# Fitting a helical minibinder to UPF0234 protein HUU29_03225

A surface crowded with charges is hard to bind, because each charged group that a partner covers gives up some of its water and needs something in return. This site on the bacterial UPF0234 protein HUU29_03225 mixes acidic and basic side chains with a little exposed hydrocarbon, spread across helices and a short loop. A 68-residue minibinder meets it mainly through its second helix.

Target sequence: MSESSFDIVAEVDLNEVQNAHQIALKQIGNRYDFKGKIAKLDFNKTEKTVVAHGTDDYVVGQMVDIFKEQLAKRNVSLKSLSETGKEASPSGGVTMKFTIRDTLKQEECKEITKALKASKFKAKASILGETVRVTGKSKDELQEVQEMVRGLNLQAPVKFTNYRSK

Starting binder sequence: SLDRYYGILDAIKSAPRNERLDRYAVYLDYFRDKLAEARASGDDSPAMRRYMERLRGLIARARELIAQ

Predicted structure:
């Protein structure tokens, strides 16, 4: 075997997001301190949106934290939540809105390739649409490349997949 | 509370190698998010300082596990 490769993607399992949402709703419903307050957390799987509507910043912040913890427990990166707005709700209270991010931007793909070119690694990167493929002769080196990419702290929910050996 | 996360991180050790790193990274980001929120609150109470110190401990533990 002379070469191995893997792909770098941004990926979100929307079923796991849905599961995290359902558990978060149960926990929100059990909060004694939310009794009599607005405490609504909506997930739209088709639109890939999350909307938290609460009486005040405290309630919204607590609901979002509950949801984030459930995402973490289900191995869903918090980078999948891209905040798109926070404002006073016309119906009263506060609303925070998010979209679920599941793609790499071209700028991020270029950041990955630039970092690899600037490194001591011999592995090479190719941008394939919204995917970066990394190819190299050493599996140990490819693992080190993955650690380097994690260290870039990109704002995307980065996953490594499609491992291949030739 | 926060102490239960040490058990959760230890339980991840039983997962396959590639999955372990992904799961540790997700928790690391979660703890960093909580610490950033605590810092932004402006609360300088002893309880908040202890809470933040515990979060820093979890961050250090997650980083240690990733490095293994």
């Amino acid at each position: 075997m002379s070469e191995s490769s893997f792909d770098i993607v941004a990926e979100v399992d929307l079923n796991e997001v849905q599961n995290a949402h359902q558990i978060a709703l149960k926990q929100i419903g059990n909060r004694y301190d939310f009794k009599g307050k607005i405490a609504k957390l909506d997930f739209n799987k088709t639109e890939k949106t999350v909307v938290a509507h609460g009486t005040d910043d405290y309630v919204v912040g607590q609901m979002v934290d509950i949801f984030k913890e459930q995402l973490a427990k289900r191995n869903v990166s918090l980078k999948s939540l891209s905040e798109t707005g926070k404002e006073a709700s016309p119906s009263g209270g506060v609303t925070m809105k998010f979209t679920i991010r599941d793609t790499l931007k071209q700028e991020e793909c270029k950041e990955i390739t630039k970092a690899l070119k600037a490194s001591k690694f011999k592995a090479k990167a190719s941008i394939l649409g919204e995917t970066v493929r990394v190819t190299g002769k050493s599996k140990d080196e490819l693992q080190e490349v993955q650690e380097m990419v994690r260290g870039l702290n990109l704002q995307a929910p980065v996953k490594f997949t499609n491992y291949r050996s030739k | 509370s926060l102490d239960r996360y040490y058990g959760i991180l230890d339980a991840i050790k039983s997962a396959p190698r590639n999955e372990r790193l992904d799961r540790y990274a997700v928790y690391l980001d979660y703890f960093r998010d909580k610490l950033a929120e605590a810092r932004a609150s402006g609360d300088d109470s002893p309880a908040m300082r202890r809470y933040m110190e515990r979060l820093r401990g979890l961050i250090a533990r997650a980083r240690e596990l990733i490095a293994q």

All complexes here are computer models, and the outcomes drawn from them are predicted rather than measured. Each candidate mutates the working design, the best binder so far, and is compared with it.

## The central helix and its flanks

What does Y30L do in the middle of the binder's second helix?

Prediction: The candidate runs about level with the starting design in silico and is not kept. Binder Tyr30 hydrogen-bonds to target Asp65 and rests against Lys68, Glu69, Ala72 and Leu78. Leucine retains only Lys68 and Leu78, while binder Lys34 switches its salt bridge from target Asp65 to Glu69. The ring and hydroxyl appear dispensable.

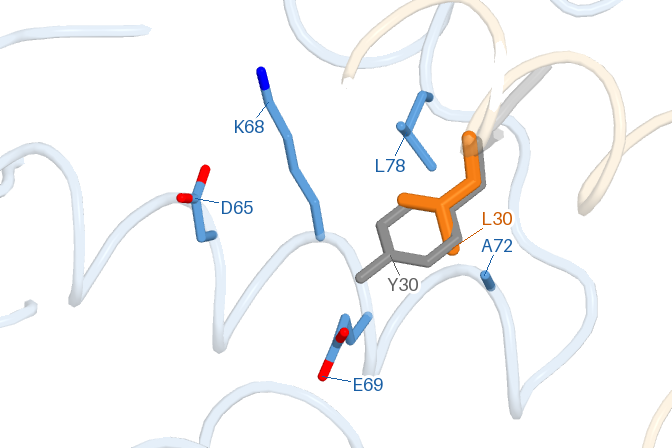
Y30L, with the old side chain gray, the new one orange, and target Asp65, Lys68, Glu69, Ala72 and Leu78 blue. Here and below, any dashes link polar atoms that lie close in one sampled model; the discussion ignores those that don't recur across predictions.

How does R23A fare, earlier in that helix?

Prediction: It underperforms in silico. Binder Arg23 lies against Asn75 in the target's loop, which alanine hardly reaches, so the long side chain probably supplies useful contact.

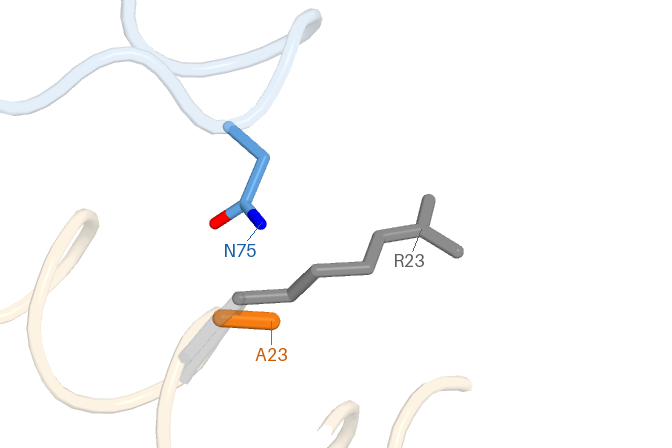
R23A beside target Asn75.

What follows from Y30N?

Prediction: This candidate underperforms badly in silico, and its placement on the target is uncertain. A short, polar amide is probably a poor substitute for the ring against target Leu78 and the hydrocarbon stem of Lys68.

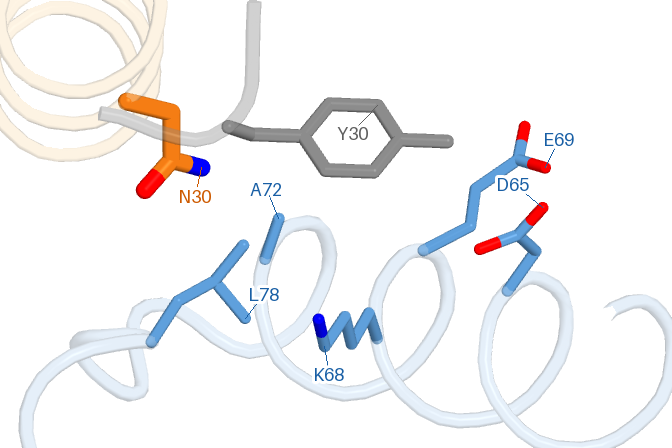
Y30N with target Asp65, Lys68, Glu69, Ala72 and Leu78.

And Y30K?

Prediction: Lysine also underperforms by a wide margin in silico, with no reliable docked arrangement. Although target Asp65 and Glu69 offer opposite charges, the tyrosine's place also borders Lys68 and Leu78, plausibly unwelcoming neighbours for a positive group.

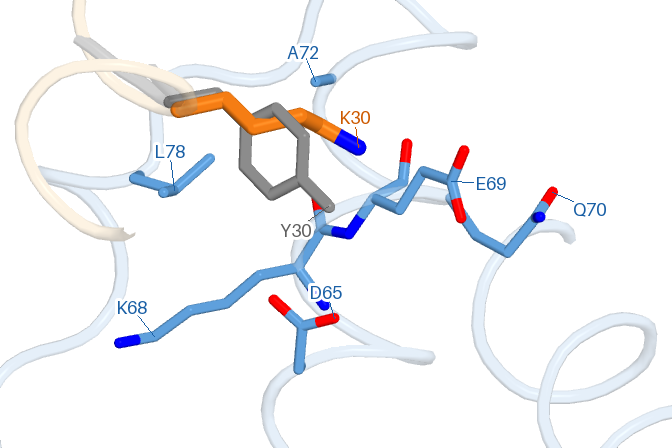
Y30K overlaid on the working design's pose, near target Asp65, Lys68, Glu69 and Leu78.

## The charged edges and the loop

What is the effect of N18S, near the start of the second helix?

Prediction: Little changes in silico, and the working design stands. Binder Asn18 only grazes target Tyr163 and serine finds no lasting partner, so there seems little to lose.

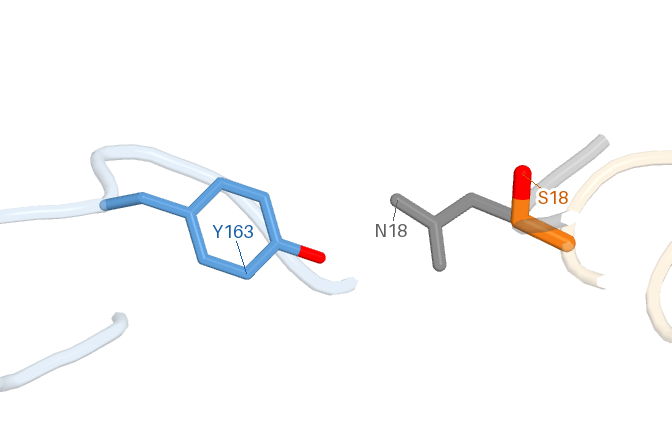
N18S near target Tyr163.

How does D22W compare?

Prediction: It underperforms heavily in silico. Binder Asp22 forms a salt bridge with target Arg150. Tryptophan instead hydrogen-bonds to the backbone of target Asn75 and leans on Ser77 and Lys159. These new contacts apparently cannot repay the loss of the charge pair or the cost of fitting a bulky ring.

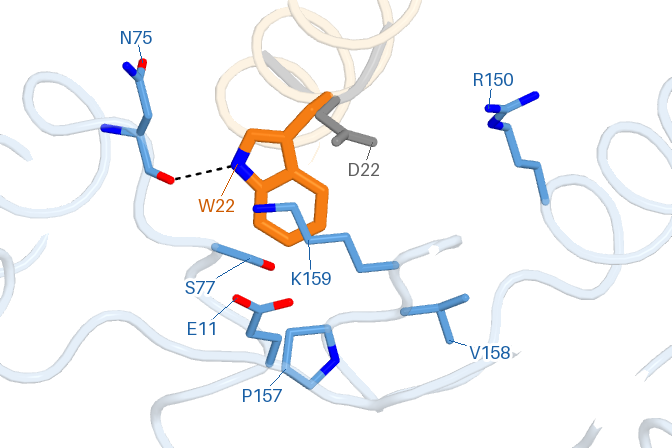
D22W among target Asn75, Ser77, Arg150 and Lys159.

What happens when R4E reverses a charge on the first helix?

Prediction: The candidate outperforms the starting design in silico and becomes the working design. Binder Arg4 pairs with target Glu69 but also sits near the positive Lys73. Glutamate gives up that bridge and only brushes Lys73, so relief of repulsion is a likely explanation. Elsewhere, binder Asn18 gains a hydrogen bond to target Tyr163.

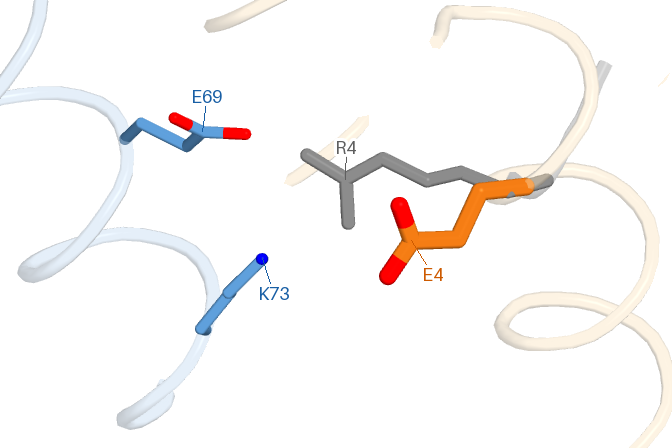
R4E with target Glu69 and Lys73.

What does R17K/D22R/V26L do along the second helix?

Prediction: In silico it underperforms severely, leaving no trustworthy complex. In the working design, binder Arg17 pairs with target Glu147, binder Asp22 pairs with target Arg150, and binder Val26 nestles against target Ala72, Asn75, Val76 and Ser77. An arginine facing Arg150 is a plausible problem, but no mutation is tested alone.

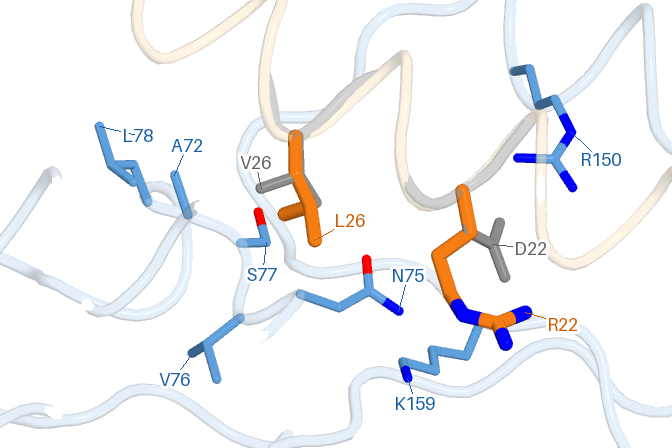
V26L and D22R overlaid on the working design's pose, near target Ala72, Asn75, Val76, Ser77 and Arg150.

What about D22H/V26W/Y27R?

Prediction: This combination greatly underperforms in silico and cannot be placed with confidence. It removes the acid facing target Arg150, adds bulk at the loop, and puts a positive charge where binder Tyr27 touches target Ala72 and Lys73. Any of these could contribute.

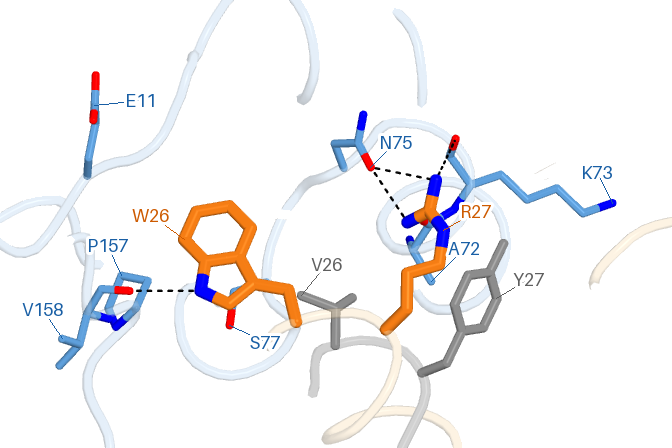
V26W and Y27R with target Ala72, Lys73, Asn75 and Ser77.

## Along the face of the second helix

How does an acid fare at the centre, with Y30E?

Prediction: It underperforms sharply in silico, with no dependable binding geometry. In this working design, binder Tyr30 lies against target Lys68, Glu69, Ala72 and Leu78. A carboxylate there would probably shed water close to the target's own acids, a cost that Lys68 may not offset.

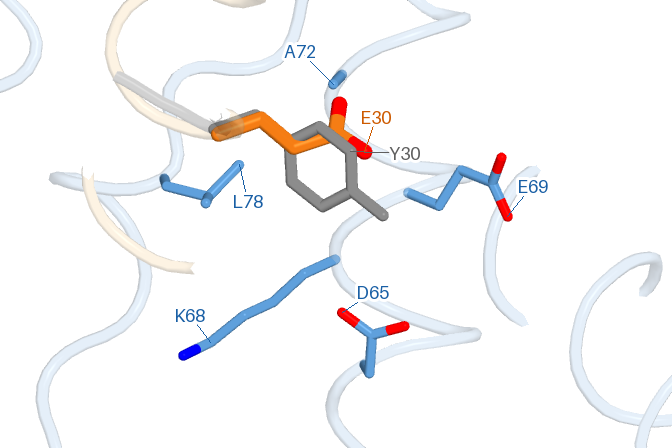
Y30E overlaid on the working design's pose, with target Asp65, Lys68, Glu69, Ala72 and Leu78.

What comes of E4Q/V26I/D33S?

Prediction: The candidate outperforms in silico, and all three mutations carry forward. Binder Gln4 hydrogen-bonds to target Lys73, which glutamate scarcely reached. Binder Ile26 keeps valine's contacts with target Ala72 and the loop while adding a carbon. Binder Ser33 hydrogen-bonds to target Lys68, replacing aspartate's salt bridge there and its packing against Lys68 and Leu78.

Hydrogen bonds also appear from binder Asn18 to target Gln146 and Arg150, and from binder Arg23 to target Asn75. The fit may be closer overall, but the credit belongs to the set.

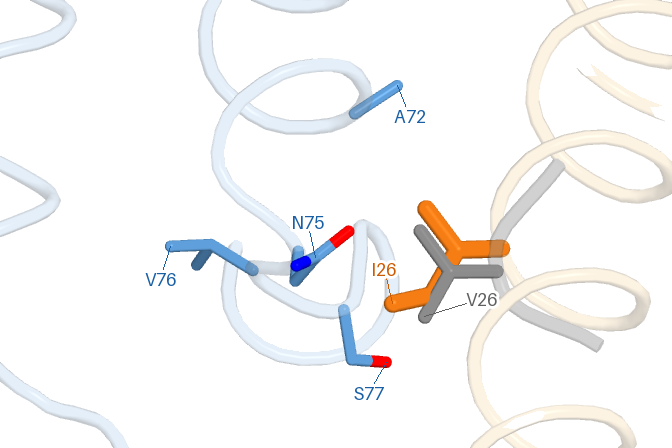
V26I against target Ala72, Asn75, Val76 and Ser77.

Where does N18Q/L21D/D29W land?

Prediction: It underperforms by far in silico, and no convincing complex emerges. The mutations lengthen the hydrogen-bonding binder Asn18, put a charge where binder Leu21 rests on target Arg150, and remove the salt bridge from binder Asp29 to target Lys79. Their separate costs are unknown.

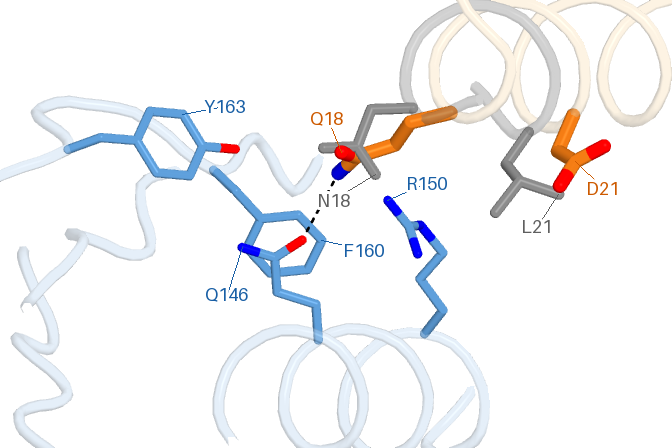
N18Q and L21D with target Gln146, Arg150, Phe160 and Tyr163.

What does a different ring do, in Y30H?

Prediction: Histidine underperforms strongly in silico. It still touches target Lys68, Glu69 and Leu78 but loses tyrosine's contact with Asp65. Hydrogen bonds from binder Gln4 to target Lys73 and from binder Asn18 to target Arg150 also disappear. Since leucine is tolerated without reaching Asp65, histidine's polarity is the likelier cause.

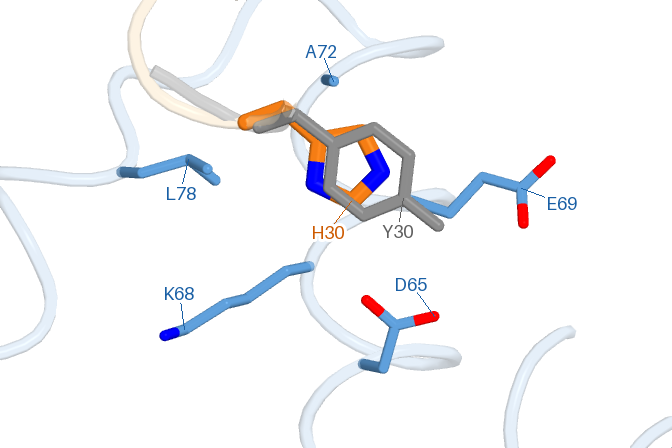
Y30H among target Asp65, Lys68, Glu69, Ala72 and Leu78.

How does L21E turn out?

Prediction: The candidate underperforms in silico. Glutamate lies against target Arg150 as leucine does, and adds a salt bridge to it. However, binder Arg17 loses its bridge to target Glu147, and binder Gln4 and Asn18 lose hydrogen bonds to target Lys73 and Gln146, respectively. The new pair seems to cost more than it brings.

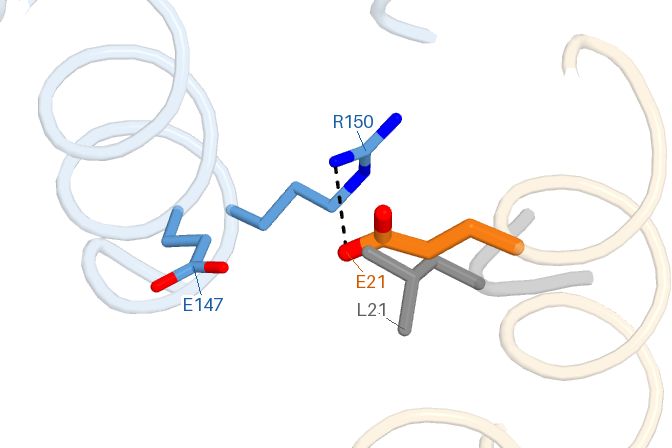
L21E beside target Glu147 and Arg150.

What does Y30L do in the present working design?

Prediction: Here it outperforms in silico and is carried forward. Leucine drops tyrosine's contact with target Asp65 but stays against Lys68, Glu69 and Leu78. Binder Lys34 now settles against target Asp65 and Glu69 and gains a salt bridge to Glu69, although binder Asn18 loses its bond to target Tyr163.

The smaller side chain may give lysine room to engage both acids, whereas in the starting design Y30L only makes it trade one for the other. A mutation's value can depend on the sequence around it.

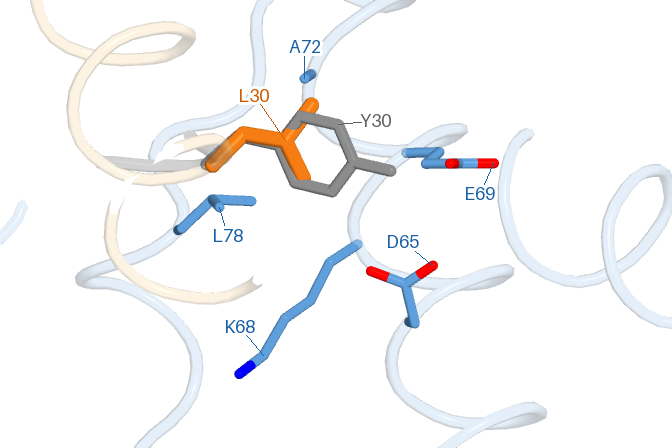
Y30L with target Asp65, Lys68, Glu69, Ala72 and Leu78.

## The periphery and the loop contact

What is the result of S14A/N18Q/A25G, spanning the first and second helices?

Prediction: It roughly matches the working design in silico and is not adopted. Binder positions 14 and 25 have no persistent target contact before or after. Binder Gln18 hydrogen-bonds to target Arg150, which Asn18 now only skims, but the added bond brings no evident net gain.

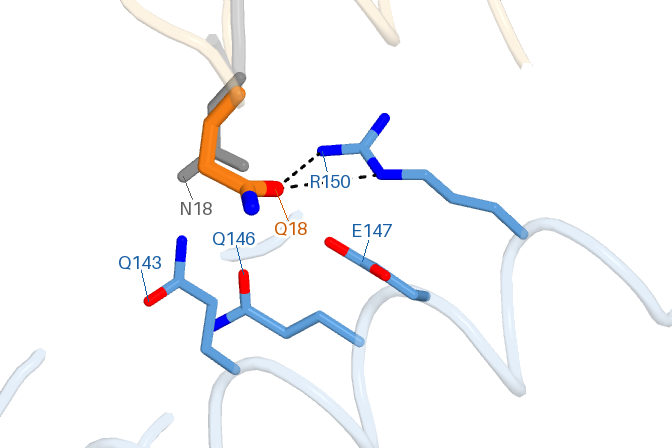
N18Q near target Gln143, Gln146, Glu147 and Arg150.

How does I26M behave against the loop?

Prediction: Methionine underperforms by a large margin in silico. Like isoleucine, it touches target Ala72, Asn75, Val76 and Ser77, but binder Arg23 lets go of target Asn75 and binder Asp29 comes away from target Leu78. A longer, more flexible side chain may disturb the seating of its neighbours.

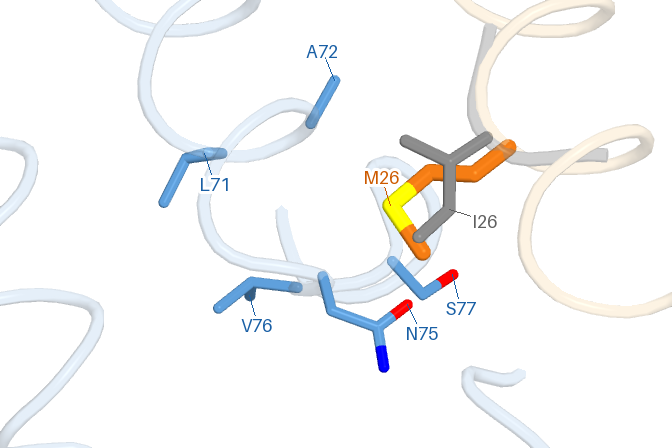
I26M with target Leu71, Ala72, Asn75, Val76 and Ser77.

And I26L/D29W/K34H?

Prediction: The candidate underperforms drastically in silico, with its position on the target unresolved. It changes the branching at the loop and removes the charged partners of target Lys79, Asp65 and Glu69. Both shape and charge could matter, and this combination cannot separate them.

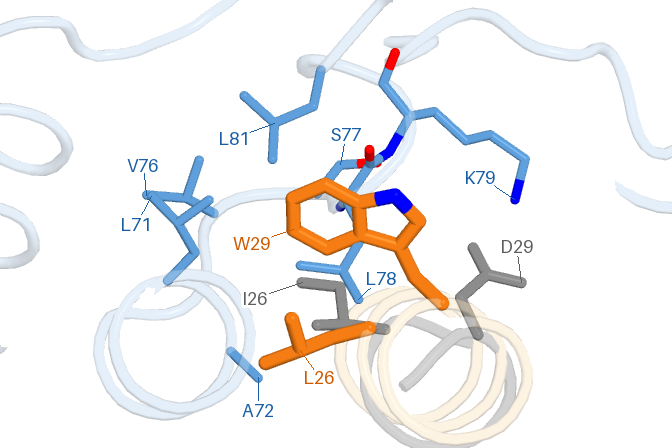
D29W and I26L overlaid on the working design's pose, near target Ala72, Val76, Ser77, Leu78 and Lys79.

## The whole interface

The best design of the series carries R4Q/V26I/Y30L/D33S. It far outperforms the starting design in silico, and its interface is predicted with confidence.

Final binder sequence: SLDQYYGILDAIKSAPRNERLDRYAIYLDLFRSKLAEARASGDDSPAMRRYMERLRGLIARARELIAQ

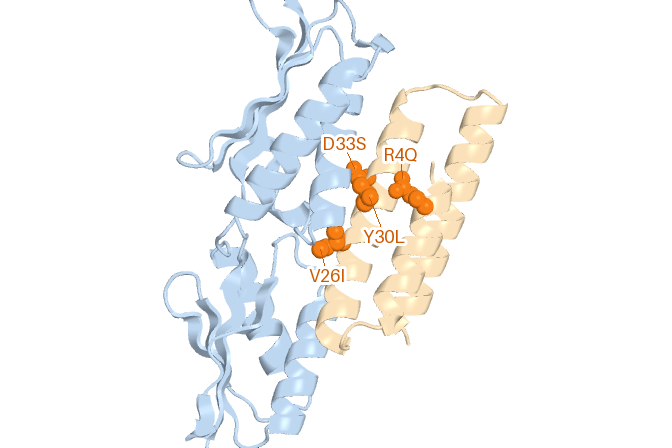
The final complex, with the target pale blue, the binder pale orange, and side chains that differ from the start as orange spheres.

The predictions favor a helix with a compact nonpolar centre. Binder position 26 suits a beta-branched residue, isoleucine or valine, against target Ala72 and the loop from Asn75 to Ser77. Binder position 30 suits leucine, or else tyrosine, against target Lys68, Glu69 and Leu78. Alongside, binder Leu21, Arg23 and Tyr27 cover target Arg150, Asn75 and Ala72, respectively.

Around that centre, the favored design matches charges from binder to target: Arg17 to Glu147, Asp22 to Arg150, Asp29 to Lys79, and Lys34 to Asp65 and Glu69. Neutral polar residues serve at binder positions 4 and 33, near target Lys73 and Lys68. The predictions argue against arginine at binder position 4, glutamate at 21, giving up the acid at 22, methionine at 26, and asparagine, histidine or a charged side chain at 30.